Side-chain replacements in a minibinder against the transcriptional regulator WhiB

Sequence of the target, transcriptional regulator WhiB: MLDSWRARAACQNVDPDLFFPVGTGAPALIQADEAKEICRGCPVREECLRWAMDDSRQVTGVWGGLREDERRALKRRDRRRADRAN

Sequence of the starting minibinder: SEEEFRREFEEVDRQVEELQRLVDAVINSVSESDLSPRGKRAYQRLASIFQKIGRADFLLFPGDLERALELEREVLRMIPDFEESKAIVLSD

This is the structural model for those sequences.
């Protein structure tokens, strides 16, 4: 059964290629910013990000308003926080 | 069986994730604007593979694993195209 947050995601009506910019140059960054704008208006942005942040998954592109490199940095910070809490 | 499907899916997805890393590395190692016309066409083939992998990940979002596996198998059949395109881009 699909999680209920997926039915409310704003990106369902947008071309998925927008969320997968190619390369690291200015055109790719501009495209990522466009995808992030869609995510900023999404009522389930946090749920989408949590899905993409799951350790069992390595997805590219913009999910939950973050690029892949930004999510990797966040995962590193979360591991450090978990280590300190233990 | 479900177990056989999940095992195949995990293996195929692992191979696609490795291919994704390789494609990404080549794309980021060059600037498309610096390439010859032949190199630009090869770069665009790499970009197409990269985006097809993204579409497969998008299918995981609604949880359509059968369609995702089908697309990932298609991506793996593109490995020869990746190798040819990589050679062209890196030799440019």
């Amino acid at each position: 059964m699909l999680d209920s947050w997926r039915a409310r995601a704003a990106c369902q009506n947008v071309d998925p290629d927008l969320f997968f910019p190619v390369g690291t140059g200015a055109p790719a960054l501009i495209q990522a910013d466009e995808a992030k704008e869609i995510c900023r208006g999404c009522p389930v942005r946090e749920e989408c990000l949590r899905w993409a942040m799951d350790d069992s998954r390595q997805v590219t592109g913009v999910w939950g308003g973050l690029r892949e490199d930004e999510r990797r940095a966040l995962k590193r910070r979360d591991r450090r926080r978990a280590d300190r809490a233990n | 069986s479900e177990e056989e499907f999940r095992r195949e899916f995990e293996e195929v997805d692992r191979q696609v994730e490795e291919l994704q890393r390789l494609v990404d590395a080549v794309i980021n190692s060059v600037s498309e604007s610096d390439l010859s016309p032949r190199g630009k066409r090869a770069y665009q083939r790499l970009a197409s593979i990269f985006q097809k992998i993204g579409r497969a990940d998008f299918l995981l979002f609604p949880g359509d694993l059968e369609r995702a596996l089908e697309l990932e198998r298609e991506v793996l059949r593109m490995i020869p195209d990746f190798e040819e395109s990589k050679a062209i881009v890196l030799s440019d």

All structures and binding outcomes described here were computed, and none rests on an experimental measurement.

The first variant carried Gln51Tyr in helix 2 of the binder, where glutamine had hydrogen-bonded to the backbone of target Phe20 and touched target Val22. Predicted binding went down relative to the starting design. No reliable complex was obtained, possibly because the rigid ring could not reproduce the amide's hydrogen bond to this target loop.

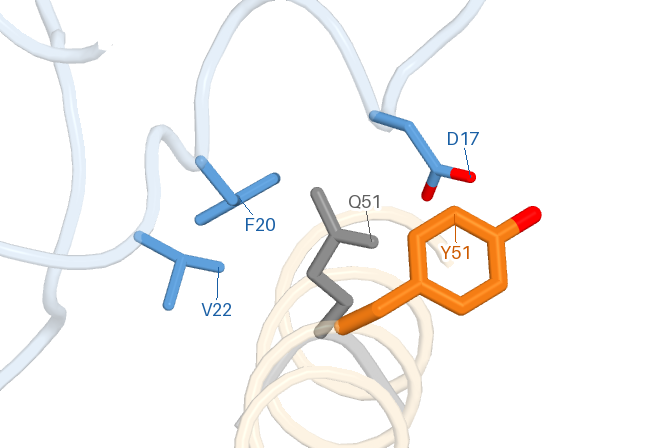
Gln51Tyr laid onto the earlier design's pose, with the old side chain gray, the new one orange, and target Asp17, Phe20 and Val22 blue. Only one of the repeated predictions is pictured each time, with dashes for its possible hydrogen bonds; a bond that most other predictions lack is treated as absent in the text.

Glu17Leu in helix 1 was combined with Asp57Met in helix 2. The glutamate had grazed target Gln58, and the aspartate had rested against target Val59. Modelled binding held steady, and neither replacement was kept. Binder Leu17 made no consistent contact, while Met57 met target Trp63. Elsewhere the binder gained contacts with target Thr24 and Phe20 but lost its Trp51 contact and its hydrogen bonds to Phe20 and Arg6, changes that may have offset one another.

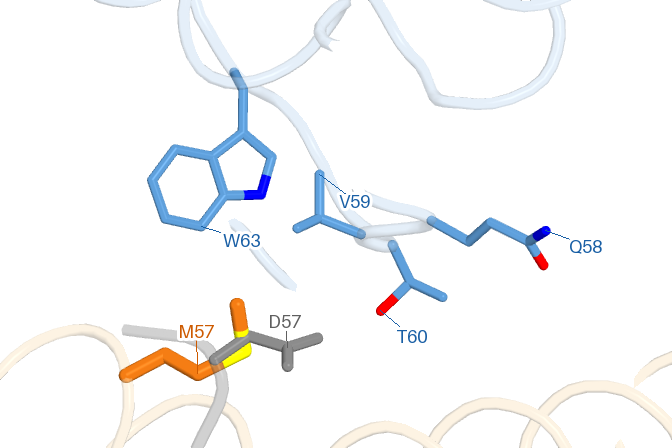
Asp57Met with target Gln58, Val59, Thr60 and Trp63.

Ile27Thr in helix 1 and Ala47Met in helix 2 together altered residues that had both lain against target Val22. The outcome was a predicted loss of binding, with no dependable placement of the binder. Either a more polar threonine or a bulkier methionine could have spoiled the nonpolar fit around the valine.

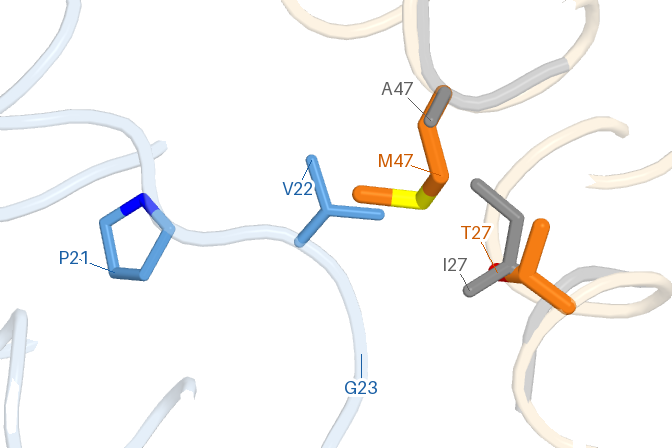
Ile27Thr and Ala47Met laid onto the earlier design's pose, with target Pro21, Val22 and Gly23.

Gly54Asn added a side chain in helix 2, where glycine had only brushed target Phe20 and Thr60. This variant was predicted to engage the target less tightly than the starting design. Its bound arrangement was uncertain, but close approach of the helix may require the space that glycine leaves free.

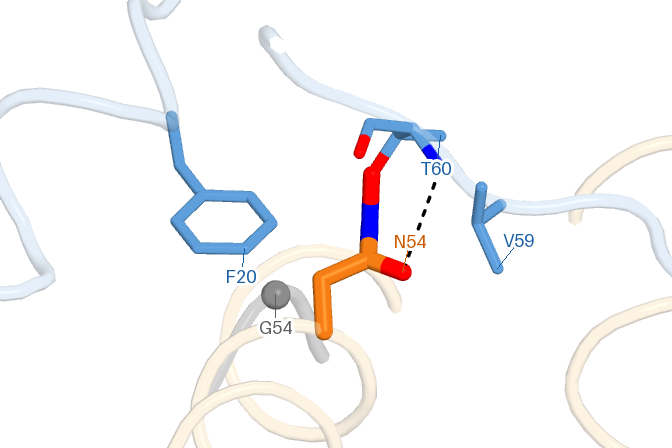
Gly54Asn with target Phe20, Val59 and Thr60.

Phe50Leu replaced a helix 2 ring that had contacted target Val22 and Thr60. Computed binding went down, and no convincing complex emerged. Leucine, although hydrophobic, probably covered these loop residues less well than the broader ring.

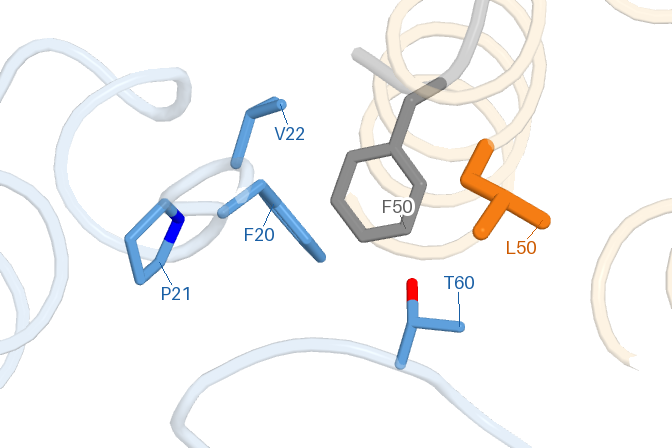
Phe50Leu with target Phe20, Pro21, Val22 and Thr60.

Gln51Phe exchanged the binder glutamine that had reached target Val22 and the backbone of Phe20. Predicted binding worsened, and the binder could not be positioned reliably. Together with the tyrosine result, this suggested that the site suited a slender hydrogen-bonding side chain better than an aromatic one.

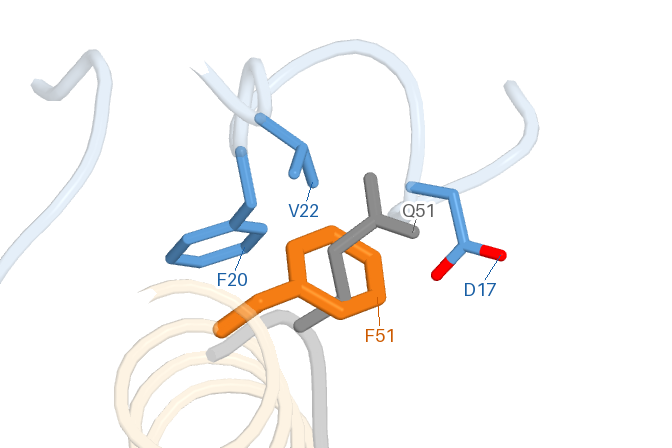
Gln51Phe with target Asp17, Phe20 and Val22.

Asp57Leu made the binder residue beside target Val59 nonpolar. The outcome was no real change in predicted binding, and the replacement was not retained. Leucine only skimmed target Trp63. New contacts with target Phe19 and Phe20 elsewhere may have balanced the loss of the hydrogen bond to the Phe20 backbone and of a contact with target Ala9.

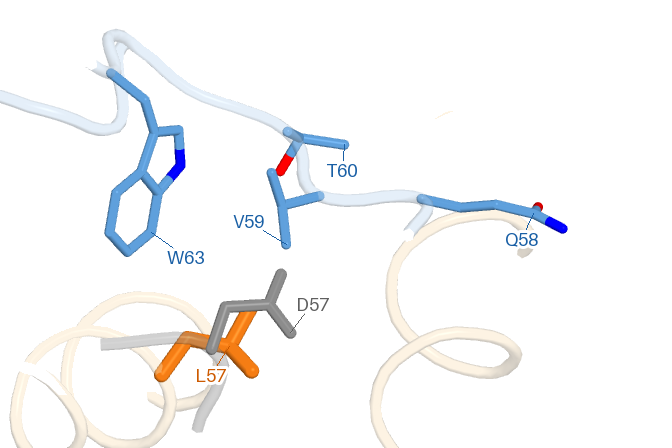
Asp57Leu with target Gln58, Val59, Thr60 and Trp63.

Arg55Lys changed the helix 2 residue that had formed a salt bridge with target Asp17. The variant was expected to bind less tightly than the starting design, and gave no trustworthy complex. Since the positive charge was preserved, arginine's reach or its forked guanidinium group probably mattered.

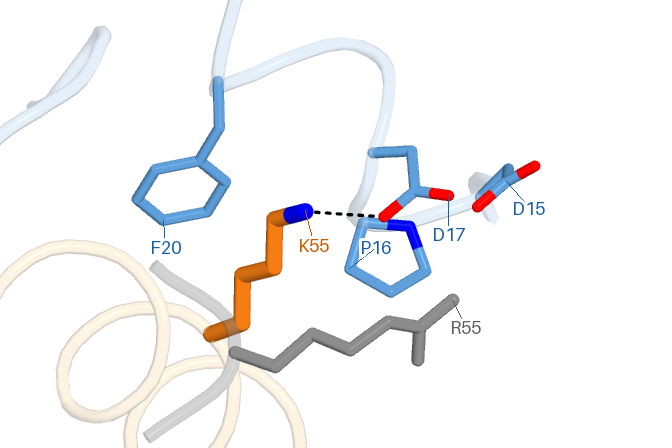
Arg55Lys with target Asp15, Pro16, Asp17 and Phe20.

Phe61Ala shortened a helix 2 residue that had touched target Trp5, Arg6, Ala9 and Trp63 and made a backbone hydrogen bond to Arg6. Predicted binding went up by a large margin, making this the best design so far. Alanine lay against target Trp5, Trp51 and Trp63, while binder Phe50, Asp57 and Phe58 gained contacts with target Phe20, Trp63 and Phe19, respectively. Despite its contacts, the ring may have been too bulky for this tryptophan-rich patch, whereas a methyl group let the helix settle closer.

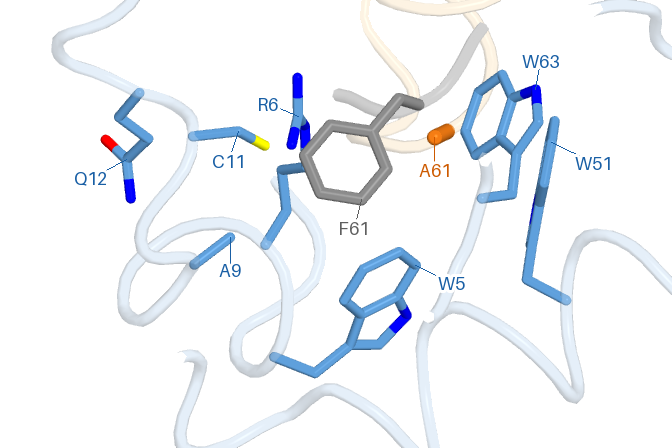
Phe61Ala with target Trp5, Arg6, Ala9, Trp51 and Trp63.

On that background, Phe58Met replaced a helix 2 ring lying against target Pro16, Phe19, Phe20 and Trp63. Modelled binding improved, and the replacement was carried forward with Phe61Ala. Methionine kept those contacts except Phe19, and binder Pro62 lost contact with target Leu2. No added contact explained the gain, although a flexible nonpolar chain may have fitted more easily among the target's rings.

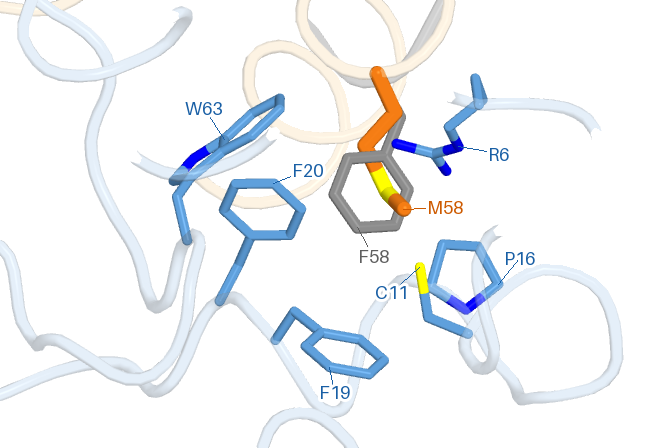
Phe58Met with target Pro16, Phe19, Phe20 and Trp63.

Phe50Thr removed the binder ring that now spanned target Phe20, Val22 and Thr60. The outcome was a large predicted loss of binding against the best design so far, with no credible bound arrangement. Small, partly polar threonine presumably could not supply the ring's broad surface, as had also been inferred for leucine.

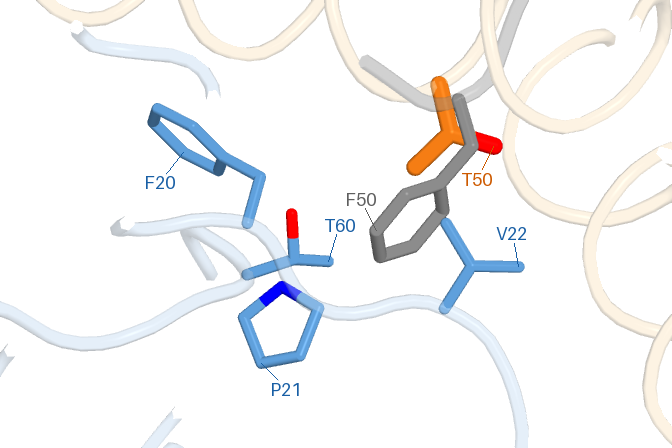
Phe50Thr with target Phe20, Pro21, Val22 and Thr60.

Phe50Gln replaced the same ring and was paired with Ala61Leu, at the binder position touching target Trp5, Trp51 and Trp63. This variant was predicted to engage the target far less tightly than the best design so far, and its contacts could not be assigned. Loss of the ring may have been sufficient, given the other replacements at position 50, so the effect of Leu61 remained unknown.

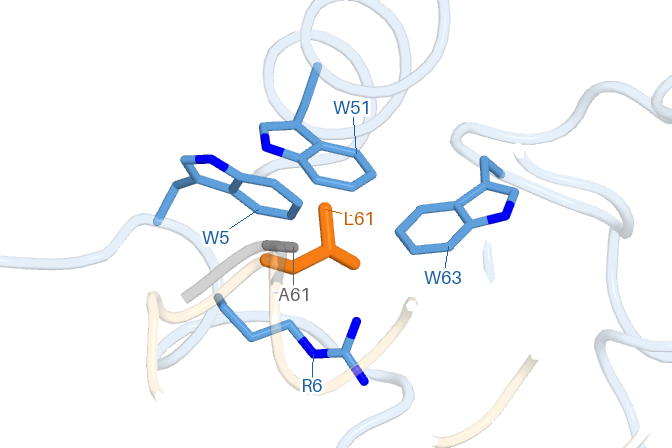
Ala61Leu laid onto the earlier design's pose, with target Trp5, Arg6, Trp51 and Trp63.

Arg55Lys was next made in the best design so far, where arginine touched target Pro16 as well as pairing with Asp17. Computed binding went down sharply, and the complex was poorly defined. The agreement between two backgrounds supported the inference that charge alone was insufficient here.

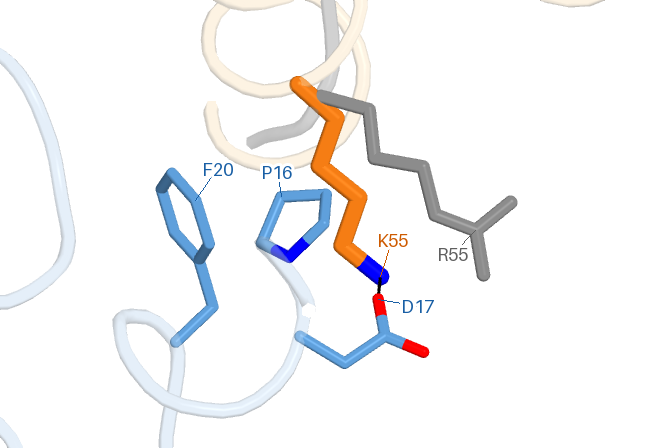
Arg55Lys with target Pro16, Asp17 and Phe20.

Asp24Leu removed a negative charge in helix 1 that had sat close to the similarly charged target Glu68. Predicted binding worsened. Leucine made only a glancing contact with target Thr60. Relieving charge repulsion would ordinarily be expected to help, and the contacts did not explain the result.

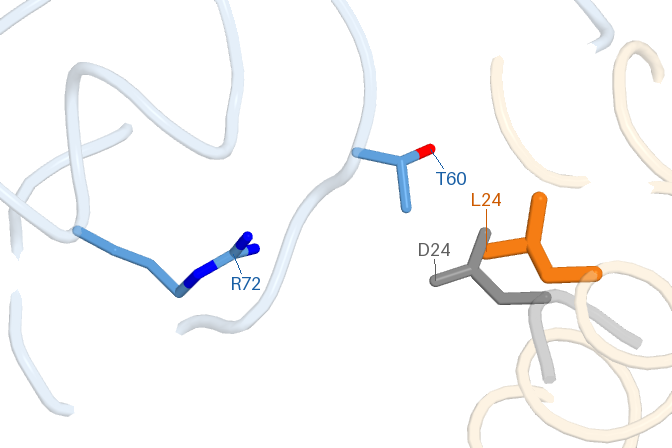
Asp24Leu with target Thr60 and Arg72.

Leu60Ile and Pro62Ala were introduced together in helix 2, where leucine had contacted target Trp51 and proline target Arg6. The outcome was a predicted gain in binding, and both were carried forward in the new best design so far. Isoleucine stayed against Trp51, the new alanine scarcely reached Arg6, and binder Ala61 lost contact with target Trp5. Removing proline may have eased the helical backbone, or isoleucine may have fitted the tryptophan better, but neither replacement was tested alone.

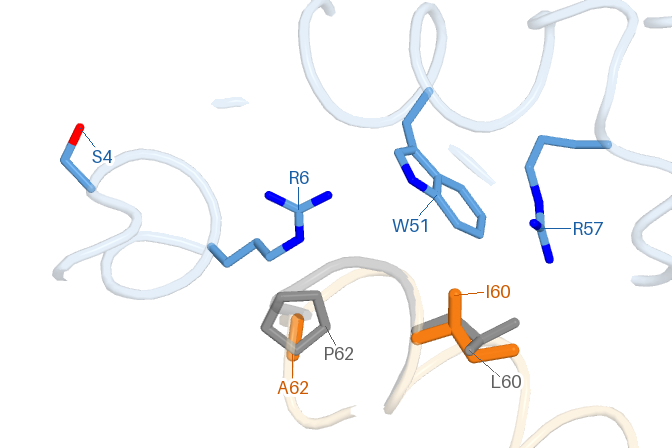
Leu60Ile and Pro62Ala with target Ser4, Arg6, Trp51 and Arg57.

Asn28Leu altered a helix 1 residue in marginal contact with target Gly23 and Thr24. The variant was predicted to bind about as tightly as the best design so far and was not kept. Leucine made fuller contact with Thr24, which apparently contributed little.

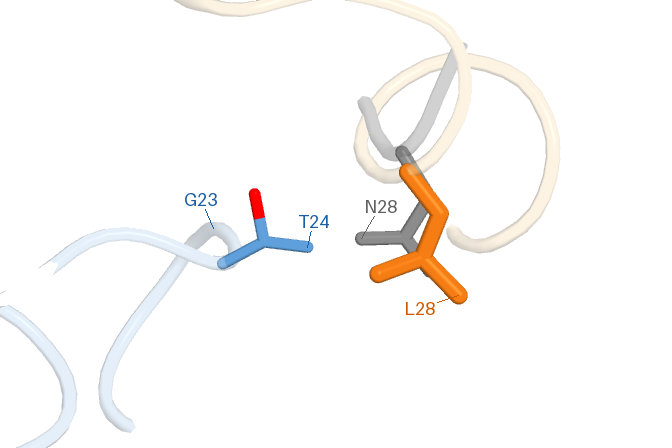
Asn28Leu with target Gly23 and Thr24.

Gln20Ser shortened a helix 1 side chain that had rested on target Thr60. Modelled binding stayed about the same, and glutamine was retained. Serine hardly reached Thr60, suggesting that this glutamine contact was dispensable.

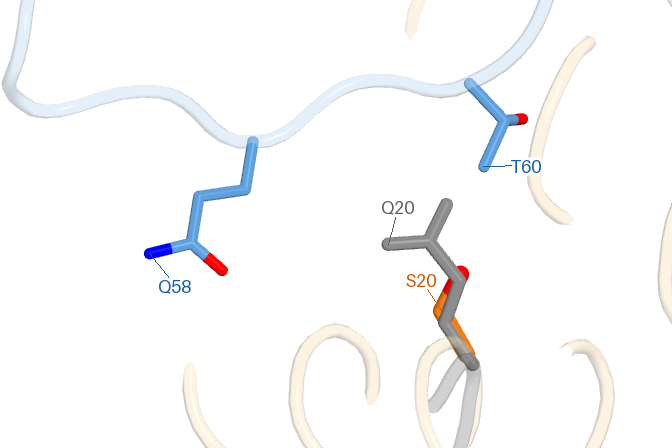
Gln20Ser with target Gln58 and Thr60.

Asp57Tyr placed a ring where the binder's aspartate had touched target Val59 and Trp63. Predicted binding was steady, and the replacement was not adopted. Tyrosine kept both contacts, and binder Asn28 gained one with target Thr24. As with methionine and leucine, the position appeared tolerant of changes in size and charge.

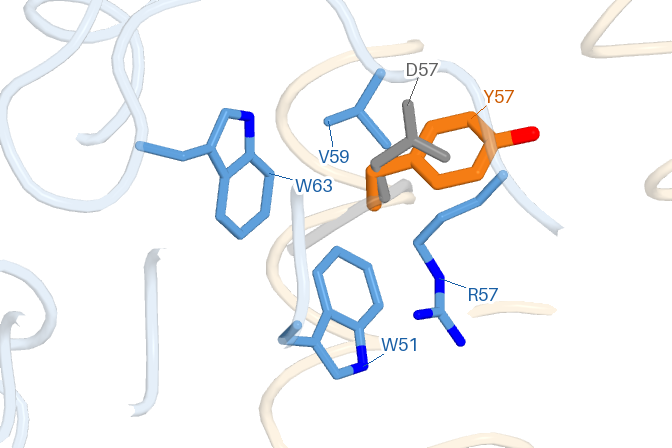
Asp57Tyr with target Trp51, Arg57, Val59 and Trp63.

Gln20Lys was combined with Ala62Asp, at binder positions that had touched target Thr60 and, faintly, target Arg6. The outcome was no real change in computed binding, and neither was kept. Lysine retained the Thr60 contact and hydrogen-bonded to the backbone of target Gln58, while aspartate formed a salt bridge with Arg6. Binder Met58 and Ala61 also gained contacts with target Phe19 and Arg6, respectively. The cost of stripping water from the new charges may have cancelled these additions.

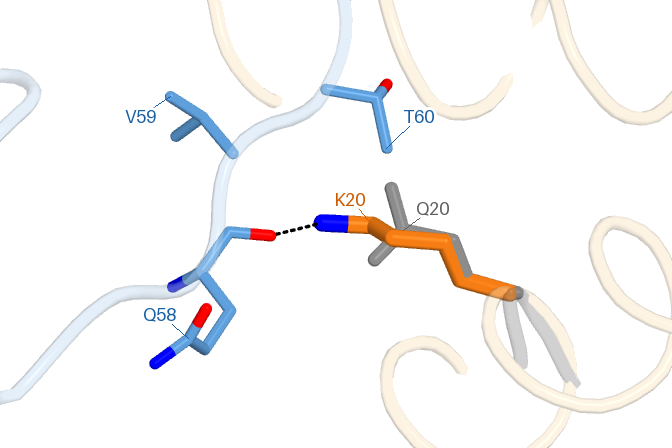
Gln20Lys with target Gln58, Val59 and Thr60.

The best design overall carried Phe58Met, Leu60Ile, Phe61Ala and Pro62Ala. It was predicted to bind far better than the starting design, through an interface modelled with confidence.

Its sequence was: SEEEFRREFEEVDRQVEELQRLVDAVINSVSESDLSPRGKRAYQRLASIFQKIGRADMLIAAGDLERALELEREVLRMIPDFEESKAIVLSD

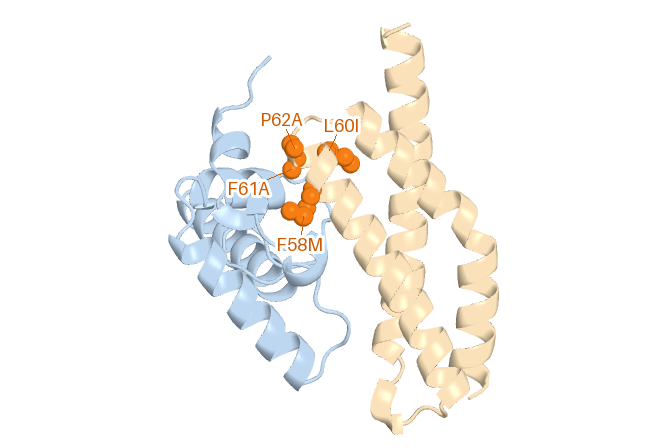
The whole final complex, with the target pale blue, the binder pale orange, and side chains that differ from the start as orange spheres.

Taken together, the predictions favored an interface carried mainly by binder helix 2. Against the target surface formed by Phe20, Val22 and Thr60, they favored a broad aromatic ring at binder position 50, a glutamine at 51 able to hydrogen-bond to the target backbone, and glycine at 54, with Ile27 and Ala47 kept as a pair beside target Val22. Target Asp17 was better matched by arginine than by lysine at binder position 55. Farther along the helix, the preferred residues were a flexible methionine at 58, among target Pro16, Phe20 and Trp63, and a small alanine at 61, against target Trp51 and Trp63. Binder Ile60 and Ala62 were favored in combination.

The predictions argued against aromatic rings at binder positions 51 and 61, smaller or more polar residues at 50, asparagine at 54 and leucine at 24. The replacements tried at binder positions 17, 20, 28 and 57 made little difference, even where they added contacts. For this target, modelled binding benefited more from adjusting side-chain size and shape at the aromatic patch than from adding interactions around it.